Side-chain changes in a minibinder designed against MepS

The starting design was a 68-residue minibinder that set three helices against a surface formed mostly by loops on the NlpC/P60 domain of MepS, the murein DD-endopeptidase/LD-carboxypeptidase of Escherichia coli O157:H7. All structures and binding changes came from a computational model, and none was measured.

Target sequence: VDVKSRIMDQYADWKGVRYRLGGSTKKGIDCSGFVQRTFREQFGLELPRSTYEQQEMGKSVSRSNLRTGDLVLFRAGSTGRHVGIYIGNNQFVHASTSSGVIISSMNEPYWKKRYNEARRVL

Starting binder sequence: MPSASPEDRRFARYVVENYREYEQAGRPSGSVSAAERAAFRRRVEELNALLDRNPALQRLFQRLMEEQ

The two are predicted to dock like this:
């Protein structure tokens, strides 16, 4: 089973679960919690809990070299970071603060403007 | 549905403004102890309980998260 299929299985199970700071369950989950659960459950890989720890994992990947499974990180507000999982075609799965677990486009102006870096952990 | 009281609005702002220092700061050593992080986590749980029952506060929370 390929990497994208495993991520899409996780998305189907978690789709629409609301955002909650510090959350890690179906009652609410935050962006790094969703990434952590996805990698543990789908790939058997335990990532650290916080976004800042996650952005130090694996190796740096340029925007042009993204592949499915890479972590994509965005500036969130003035000081924060937001993390999602790249699934190809400029799309990523993440727990958004406004919509819960959804797929968004890196080409949408909000995310394009805030793109920070990517990390490859697989 | 109750509106968000001034106290609840101040609490939500406090939690959102401090969350990144306690949970997502890239440099945890020296600035916040493990005990302080645990105490702050309980404040997050308190906010989450309020958000569950106050849609106006939930909308403020979302705006604050987007601003931070």
């Amino acid at each position: 089973v390929d990497v994208k299929s495993r991520i899409m299985d996780q998305y189907a199970d978690w789709k629409g679960v609301r955002y909650r700071l510090g959350g890690s369950t179906k009652k609410g989950i935050d962006c790094s919690g969703f990434v952590q659960r996805t990698f543990r459950e789908q790939f058997g890989l335990e990532l650290p809990r916080s976004t800042y720890e996650q952005q130090e994992m694996g190796k740096s990947v340029s925007r042009s070299n993204l592949r499915t499974g890479d972590l994509v990180l965005f500036r969130a507000g003035s000081t924060g970071r937001h993390v999602g999982i790249y699934i190809g075609n400029n799309q990523f799965v993440h727990a958004s603060t406004s919509s819960g677990v959804i797929i968004s486009s890196m080409n949408e102006p909000y995310w394009k403007k805030r793109y920070n870096e990517a990390r490859r952990v697989l | 549905m109750p509106s968000a009281s001034p106290e609840d609005r101040r609490f939500a702002r406090y939690v959102v403004e401090n969350y990144r220092e306690y949970e997502q700061a890239g440099r945890p050593s020296g600035s916040v102890s493990a005990a302080e992080r645990a105490a702050f986590r309980r404040r997050v749980e308190e906010l989450n309980a309020l958000l569950d029952r106050n849609p106006a506060l939930q909308r403020l929370f979302q705006r604050l998260m987007e601003e931070q």

Binder residues Tyr19, Val44, Phe61 and Met65 gathered around target Leu21, whose backbone was hydrogen-bonded to binder Asn48. Target Arg20 lay against binder Asn48 and Leu51 and hydrogen-bonded to binder Gln58, while binder Asp52 formed salt bridges with it and with target Arg18. Elsewhere, binder Gln24 reached target Thr51 and Tyr52, and binder Gln62 and Gln68 bonded to the backbones of target Thr97 and Gly77, respectively. Each variant was made from, and compared with, the best binder so far, termed the incumbent.

D52E seemed to hurt predicted binding severely and was dropped. Binder Asp52, in helix 2, had paired with target Arg18 and Arg20, whereas glutamate paired only with Arg20. Binder Leu51 and Gln58 also lost their hold on that arginine. Since the charge was unchanged, the extra methylene group probably placed the carboxylate poorly and disturbed its neighbours.

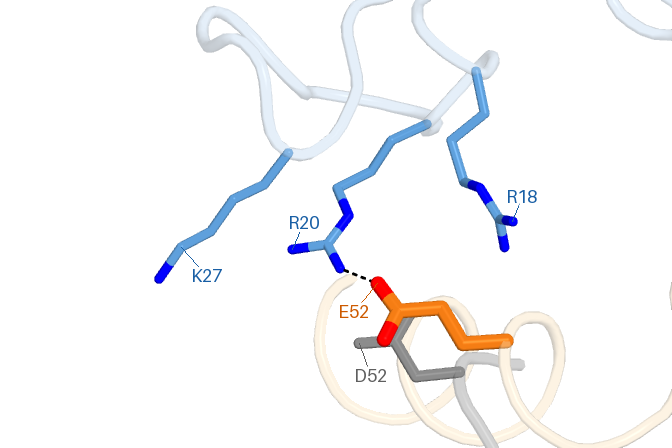
D52E near target Arg18, Arg20 and Lys27, with the old side chain gray, the new one orange and target residues blue. These views use one predicted model apiece and draw its polar contacts as dashes; the text follows the consensus of the predictions, so the two can differ.

With Q68Y, modelled binding came out about equal to that of the incumbent, which was retained. The binder's last residue gave up its backbone hydrogen bond to target Gly77, and the tyrosine only grazed target Ala76, Gly77 and Gly80. The ring apparently found little surface to cover.

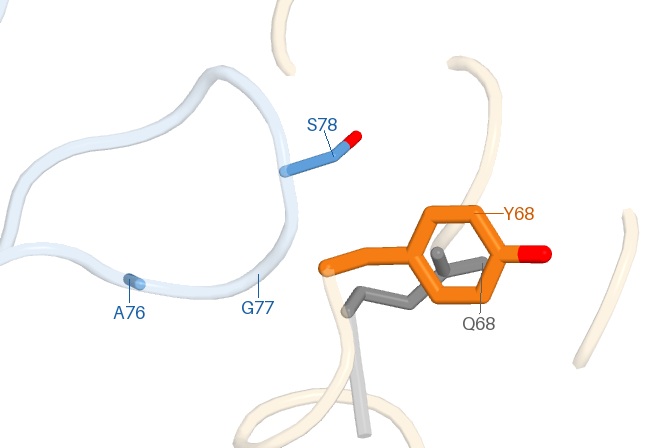
Q68Y beside target Ala76, Gly77 and Ser78.

With E23M, R27A and S29G together, predicted binding improved, and this variant became the incumbent. In the binder loop after helix 1, Ala27 rested against target Tyr52, where arginine had made no lasting contact. Binder Met23 and Gly29 had no steady partners, although the former Glu23 had brushed target Ser50. Binder Arg20 and Met65 also gained contact with target Thr79. The loop may have settled more closely, but no single change could be credited.

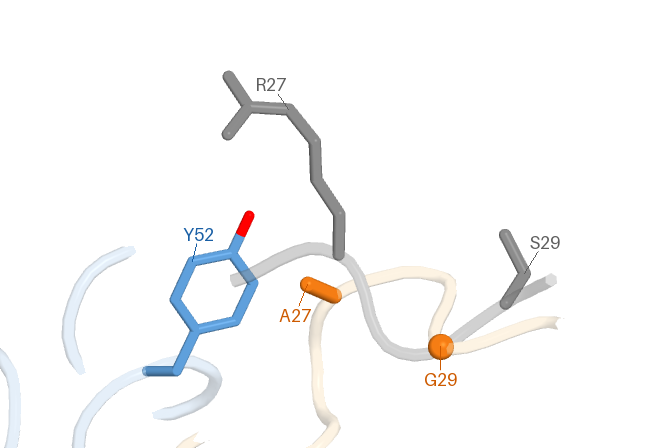
R27A and S29G with target Tyr52.

A27V appeared not to matter for predicted binding and was not adopted. Valine lay against target Tyr52 as alanine had, suggesting that extra nonpolar bulk added little at this loop position.

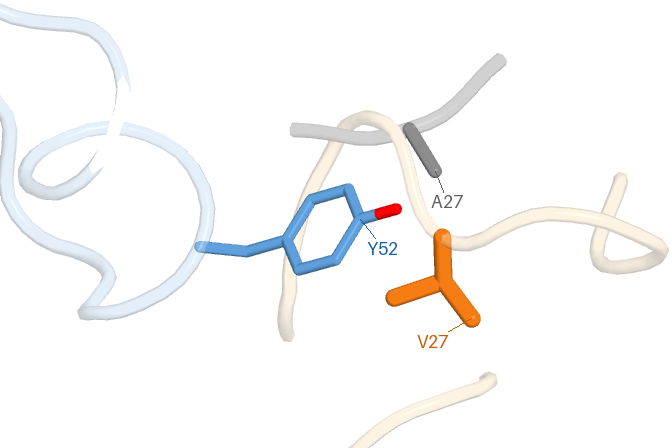
A27V beside target Tyr52.

With V16Q and E67H, computed binding came out far weaker than for the incumbent, and both were discarded. Binder Val16 in helix 1 had only skimmed target Ser78 and Thr79, as binder Glu67 in helix 3 had target Gly77 and Ser78. The variant could not be placed reliably on the target, and such light contacts did not explain the loss.

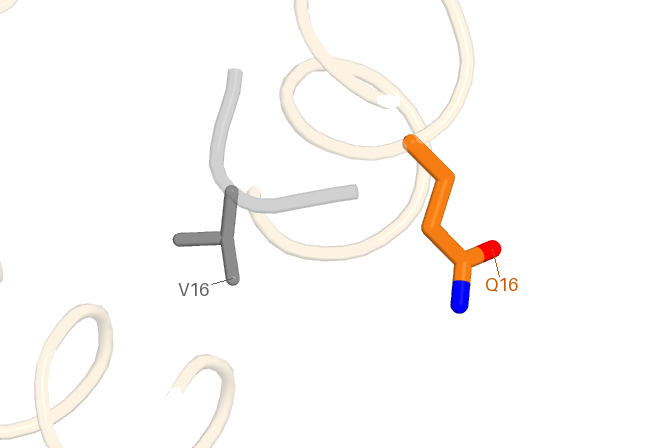
V16Q, with the old binder laid onto the new pose and no target residue close enough to draw.

With L47D, predicted binding weakened sharply, and leucine was kept. Binder Leu47, in helix 2, had no stable contact with the target, yet the variant had no dependable bound arrangement. The leucine may support the binder's own helical packing, which a charged group would disrupt.

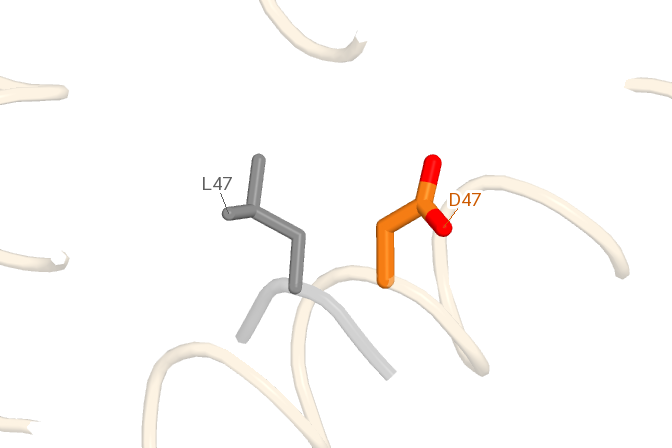
L47D, with no target residue near enough to show.

R20H seemed to harm modelled binding greatly and was rejected. Binder Arg20, in helix 1, had lain against target Thr79 and Gly80, while histidine met target Tyr52 and Thr79. Elsewhere, binder Leu51 and Gln58 lost contact with target Arg20, as they had with D52E. The rigid ring may have shifted the binder at the expense of that site.

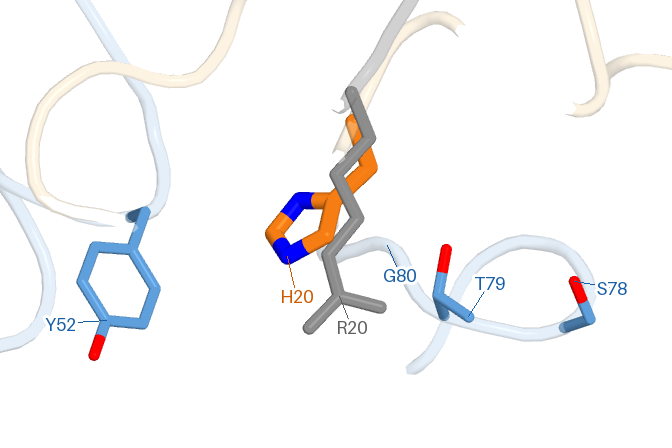
R20H among target Tyr52, Ser78, Thr79 and Gly80.

With D52R, predicted binding came out far below that of the incumbent, so aspartate stayed. The change put a positive charge where binder Asp52 had paired with target Arg18 and Arg20, and no reliable complex emerged. Repulsion was the likely cause. Together with D52E, this suggested that the site needed both a negative charge and a short side chain.

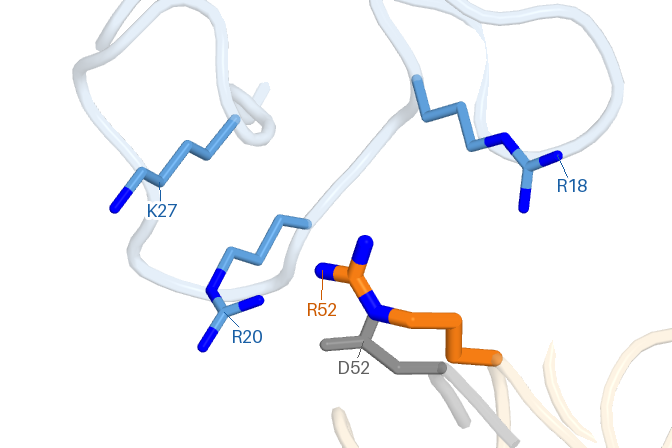
D52R near target Arg18, Arg20 and Lys27.

With E45R and Q62E, computed binding improved, and both were carried forward. Binder position 45, in helix 2, had no steady target contact before or after. In helix 3, binder Glu62 stayed against target Ser98 but lost the glutamine's hydrogen bond to the backbone of target Thr97. The contacts did not explain the gain, which may have reflected the redistribution of surface charge.

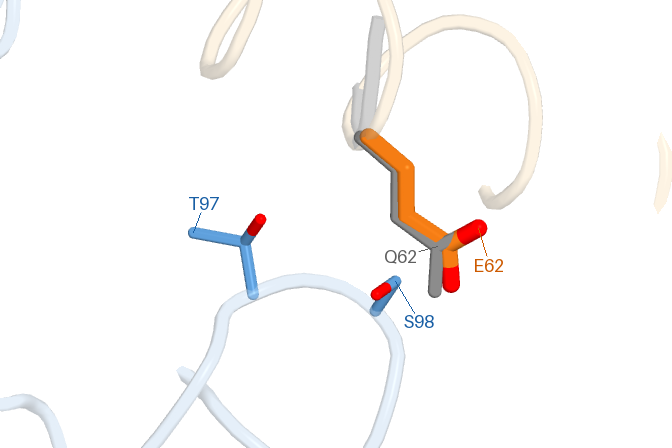
Q62E beside target Thr97 and Ser98.

Y19F appeared to hurt predicted binding and was not kept. Binder Tyr19, in helix 1, had touched target Leu21 and Thr79 and hydrogen-bonded to the backbone of target Gly22. Phenylalanine lay against target Leu21 and Gly22 but lacked the hydroxyl for that bond. The hydroxyl probably helped anchor the ring, and new hydrogen bonds elsewhere did not compensate.

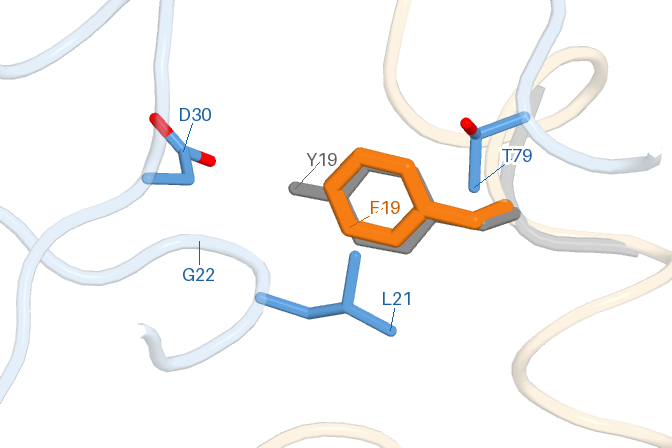
Y19F with target Leu21, Gly22, Asp30 and Thr79.

With R20V and G26L, modelled binding came out weaker than for the incumbent, and the pair was set aside. Binder position 20 moved its contact from target Thr79 to Gly80, while binder Leu26 only brushed Thr79, replacing a loop glycine with no steady partner. Binder Tyr19 switched its hydrogen bond from target Gly22 to Asp30, and binder Glu62 left target Ser98. This variant alone could not separate the two changes.

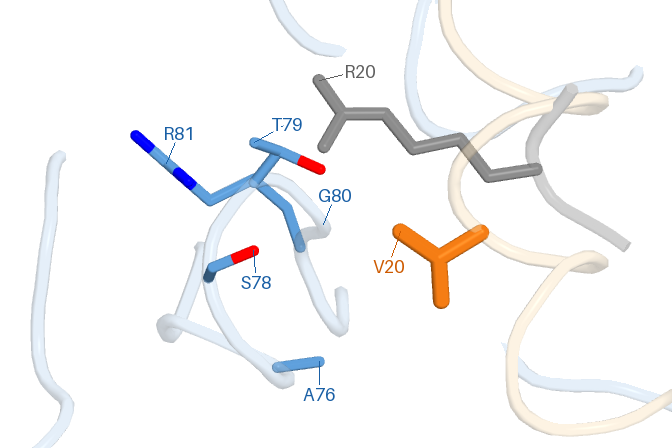
R20V among target Ala76, Ser78, Thr79, Gly80 and Arg81.

With R20V alone, predicted binding improved slightly, giving a new incumbent. Valine gave up the arginine's contact with target Thr79 and scarcely reached target Gly80, while binder Gln24 gained a hydrogen bond to the backbone of target Thr51. A compact side chain may have let the nearby binder loop sit better. The result also pointed to G26L as the liability in the preceding pair.

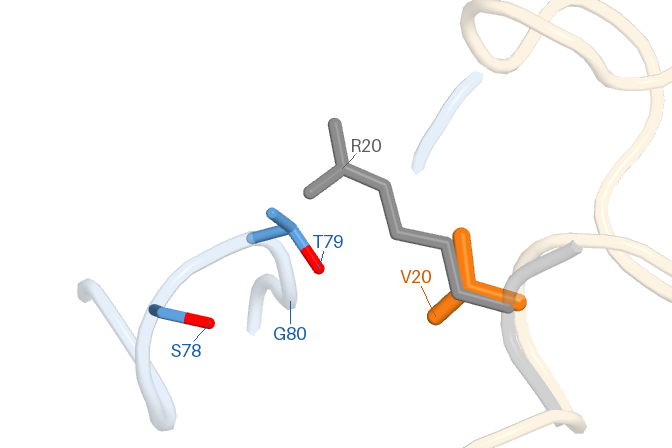
R20V beside target Ser78, Thr79 and Gly80.

G26L combined with the reversion R45E seemed to hurt computed binding, and the incumbent stood. Binder position 26 traded a glancing contact with target Tyr52 for one with target Glu53, and binder position 45 still had no steady partner. Binder Gln24 lost its contacts with target Ser50 and Thr51, and binder Ala25 left target Glu53. Both variants carrying Leu26 had fared worse, suggesting that the loop relied on a backbone shape more accessible to glycine.

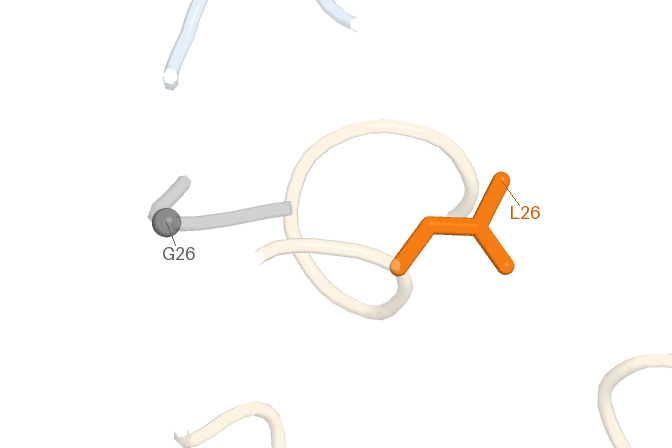
G26L, with the old binder laid onto the new pose and no target residue within drawing distance.

With A25K and N48Y, predicted binding came out much weaker than for the incumbent, and neither was kept. Binder Ala25 had touched target Glu53, while binder Asn48 had lain against target Arg20 and bonded to the backbone of target Leu21. The variant's placement was uncertain. A bulky tyrosine could plausibly have spoiled the asparagine's close polar fit, although neither change was tested alone.

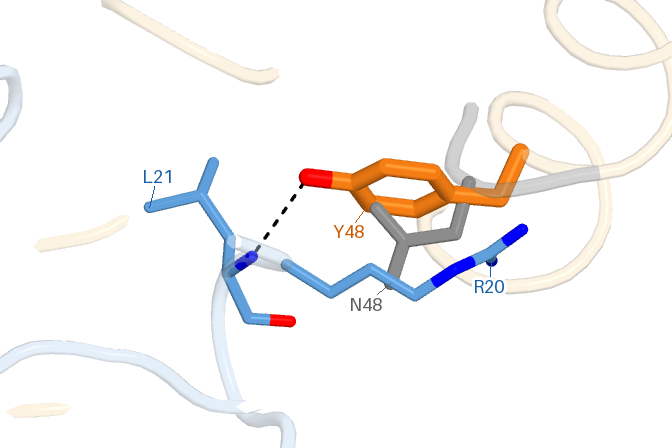
N48Y beside target Arg20 and Leu21.

With A27K and E67A, modelled binding held steady, and the incumbent remained. Binder Lys27 lay along target Tyr52 and hydrogen-bonded to it, where alanine had by then made only light contact, but binder Pro28 lost its contact with that ring. Binder position 67 remained marginal, near target Gly77. The gains and losses may have cancelled.

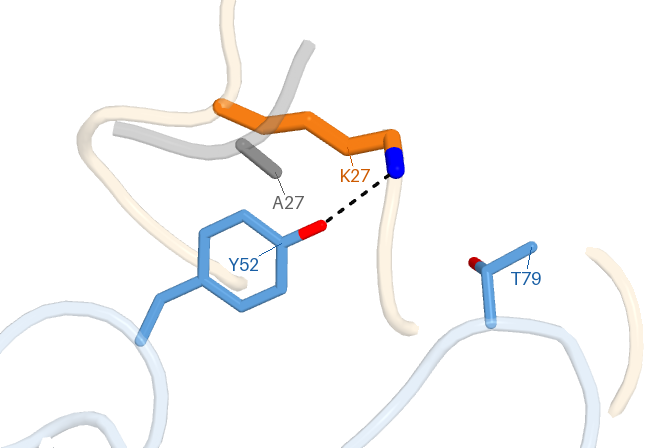
A27K with target Tyr52 and Thr79.

A25L seemed to make little difference to predicted binding and was not taken forward. Leucine kept the alanine's contact with target Glu53 and added a hydrogen bond from its own backbone to target Ser50, while binder Gln24 lost contact with that serine. The site apparently had room for a larger side chain without rewarding it.

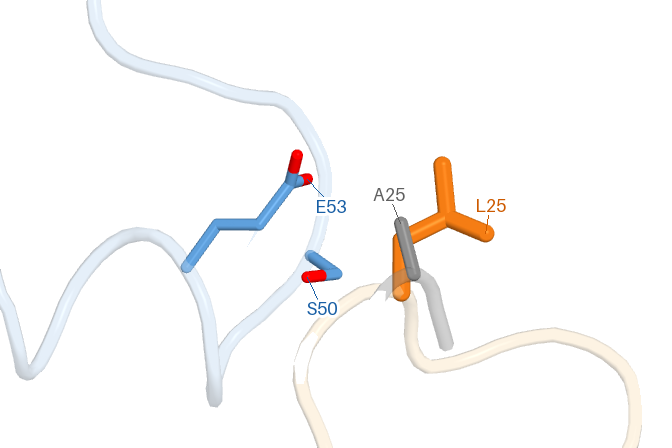
A25L beside target Ser50 and Glu53.

With L51D and E67N, computed binding came out far weaker than for the incumbent, and both were rejected. Binder Leu51 had rested against target Arg20, and binder Glu67 had grazed target Gly77 and Ser78. No trustworthy pose was found for the variant. Because position 67 had tolerated alanine, L51D was the likelier cause, though it was not isolated. An acid beside an arginine might look attractive, but it cannot supply leucine's nonpolar packing.

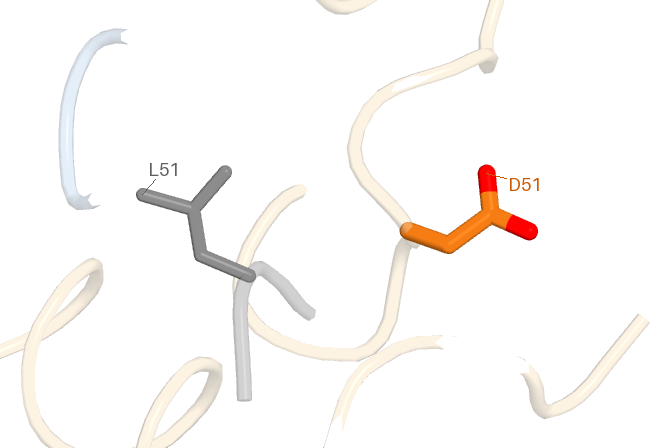
L51D, with the old binder laid onto the new pose and no target residue close enough to show.

With R45E alone, predicted binding held steady, and Arg45 was retained in the binder. Neither side chain engaged the target consistently. This neutrality further implicated G26L in the earlier loss. It also hinted that Q62E had supplied the gain seen with E45R, although the binder had since acquired Val20.

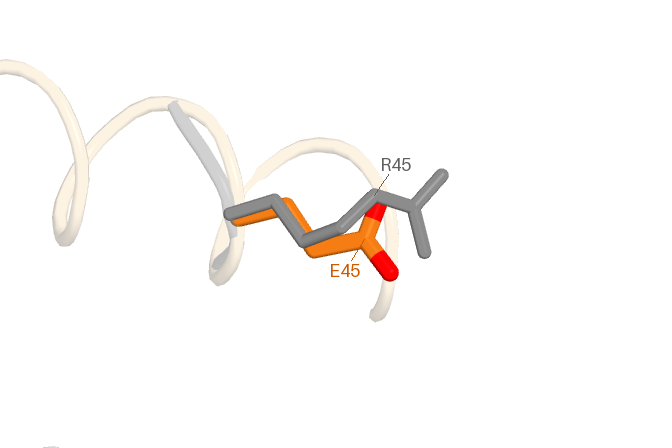
R45E, with no target residue near enough to draw.

A25Y with Q68D appeared not to matter for modelled binding, and the incumbent was kept. Binder Tyr25 lay against target Glu53 as alanine had. Binder Asp68 hydrogen-bonded to the backbone of target Gly77, replacing the glutamine's backbone bonds to target Gly77 and Ser78. Both positions again seemed tolerant of quite different side chains.

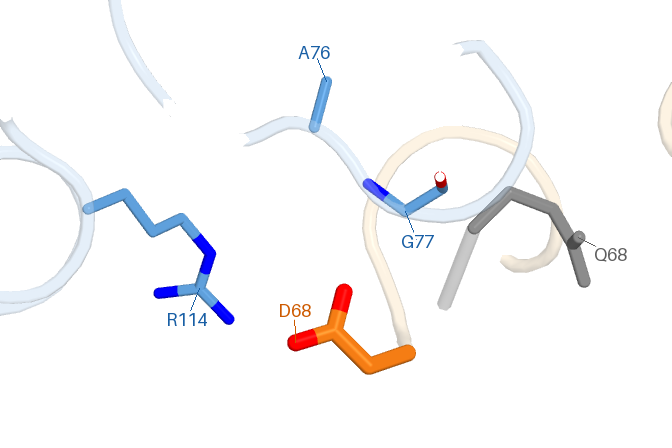
Q68D near target Ala76, Gly77 and Arg114, with the old binder laid onto the new pose.

The best design overall carried R20V, E23M, R27A, S29G, E45R and Q62E. Its predicted binding was far better than that of the starting design, and its interface was modelled with confidence.

Final binder sequence: MPSASPEDRRFARYVVENYVEYMQAGAPGGSVSAAERAAFRRRVRELNALLDRNPALQRLFERLMEEQ

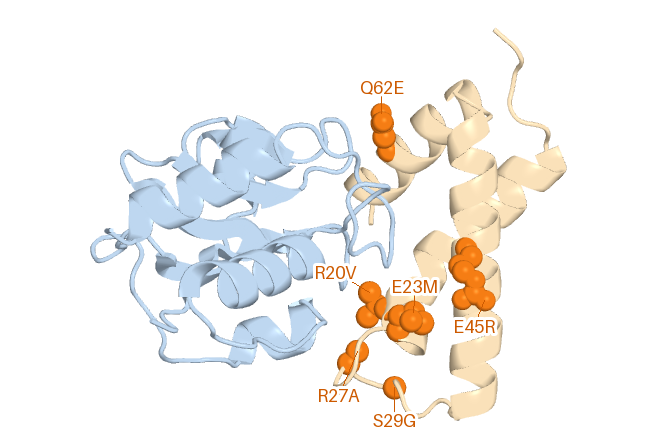
The whole final complex, with the target pale blue, the binder pale orange and side chains that differ from the start as orange spheres.

The predictions favored a binder centred on target Arg18, Arg20 and Leu21. The arginines were best met by a short acid at binder position 52, supported at target Arg20 by the binder's nonpolar Leu51 and polar Asn48 and Gln58. Target Leu21 was covered by the binder's hydrophobic Val44, Phe61 and Met65, which were never varied, and by binder Tyr19, whose hydroxyl reached the backbone of target Gly22. Along target Ser50 to Glu53, the favored binder presented Gln24, Ala25 and Pro28, with glycine at position 26 and a slight preference for valine at nearby position 20. Glutamate at binder position 62 was probably helpful, while positions 25, 27, 45 and 68 tolerated other side chains. The predictions argued against lengthening binder Asp52 or reversing its charge, removing the hydroxyl of binder Tyr19, and placing histidine at binder position 20, leucine at 26 or aspartate at 47. Less certainly, because each was tested only in a pair, they disfavored glutamine at binder position 16, tyrosine at 48 and aspartate at 51.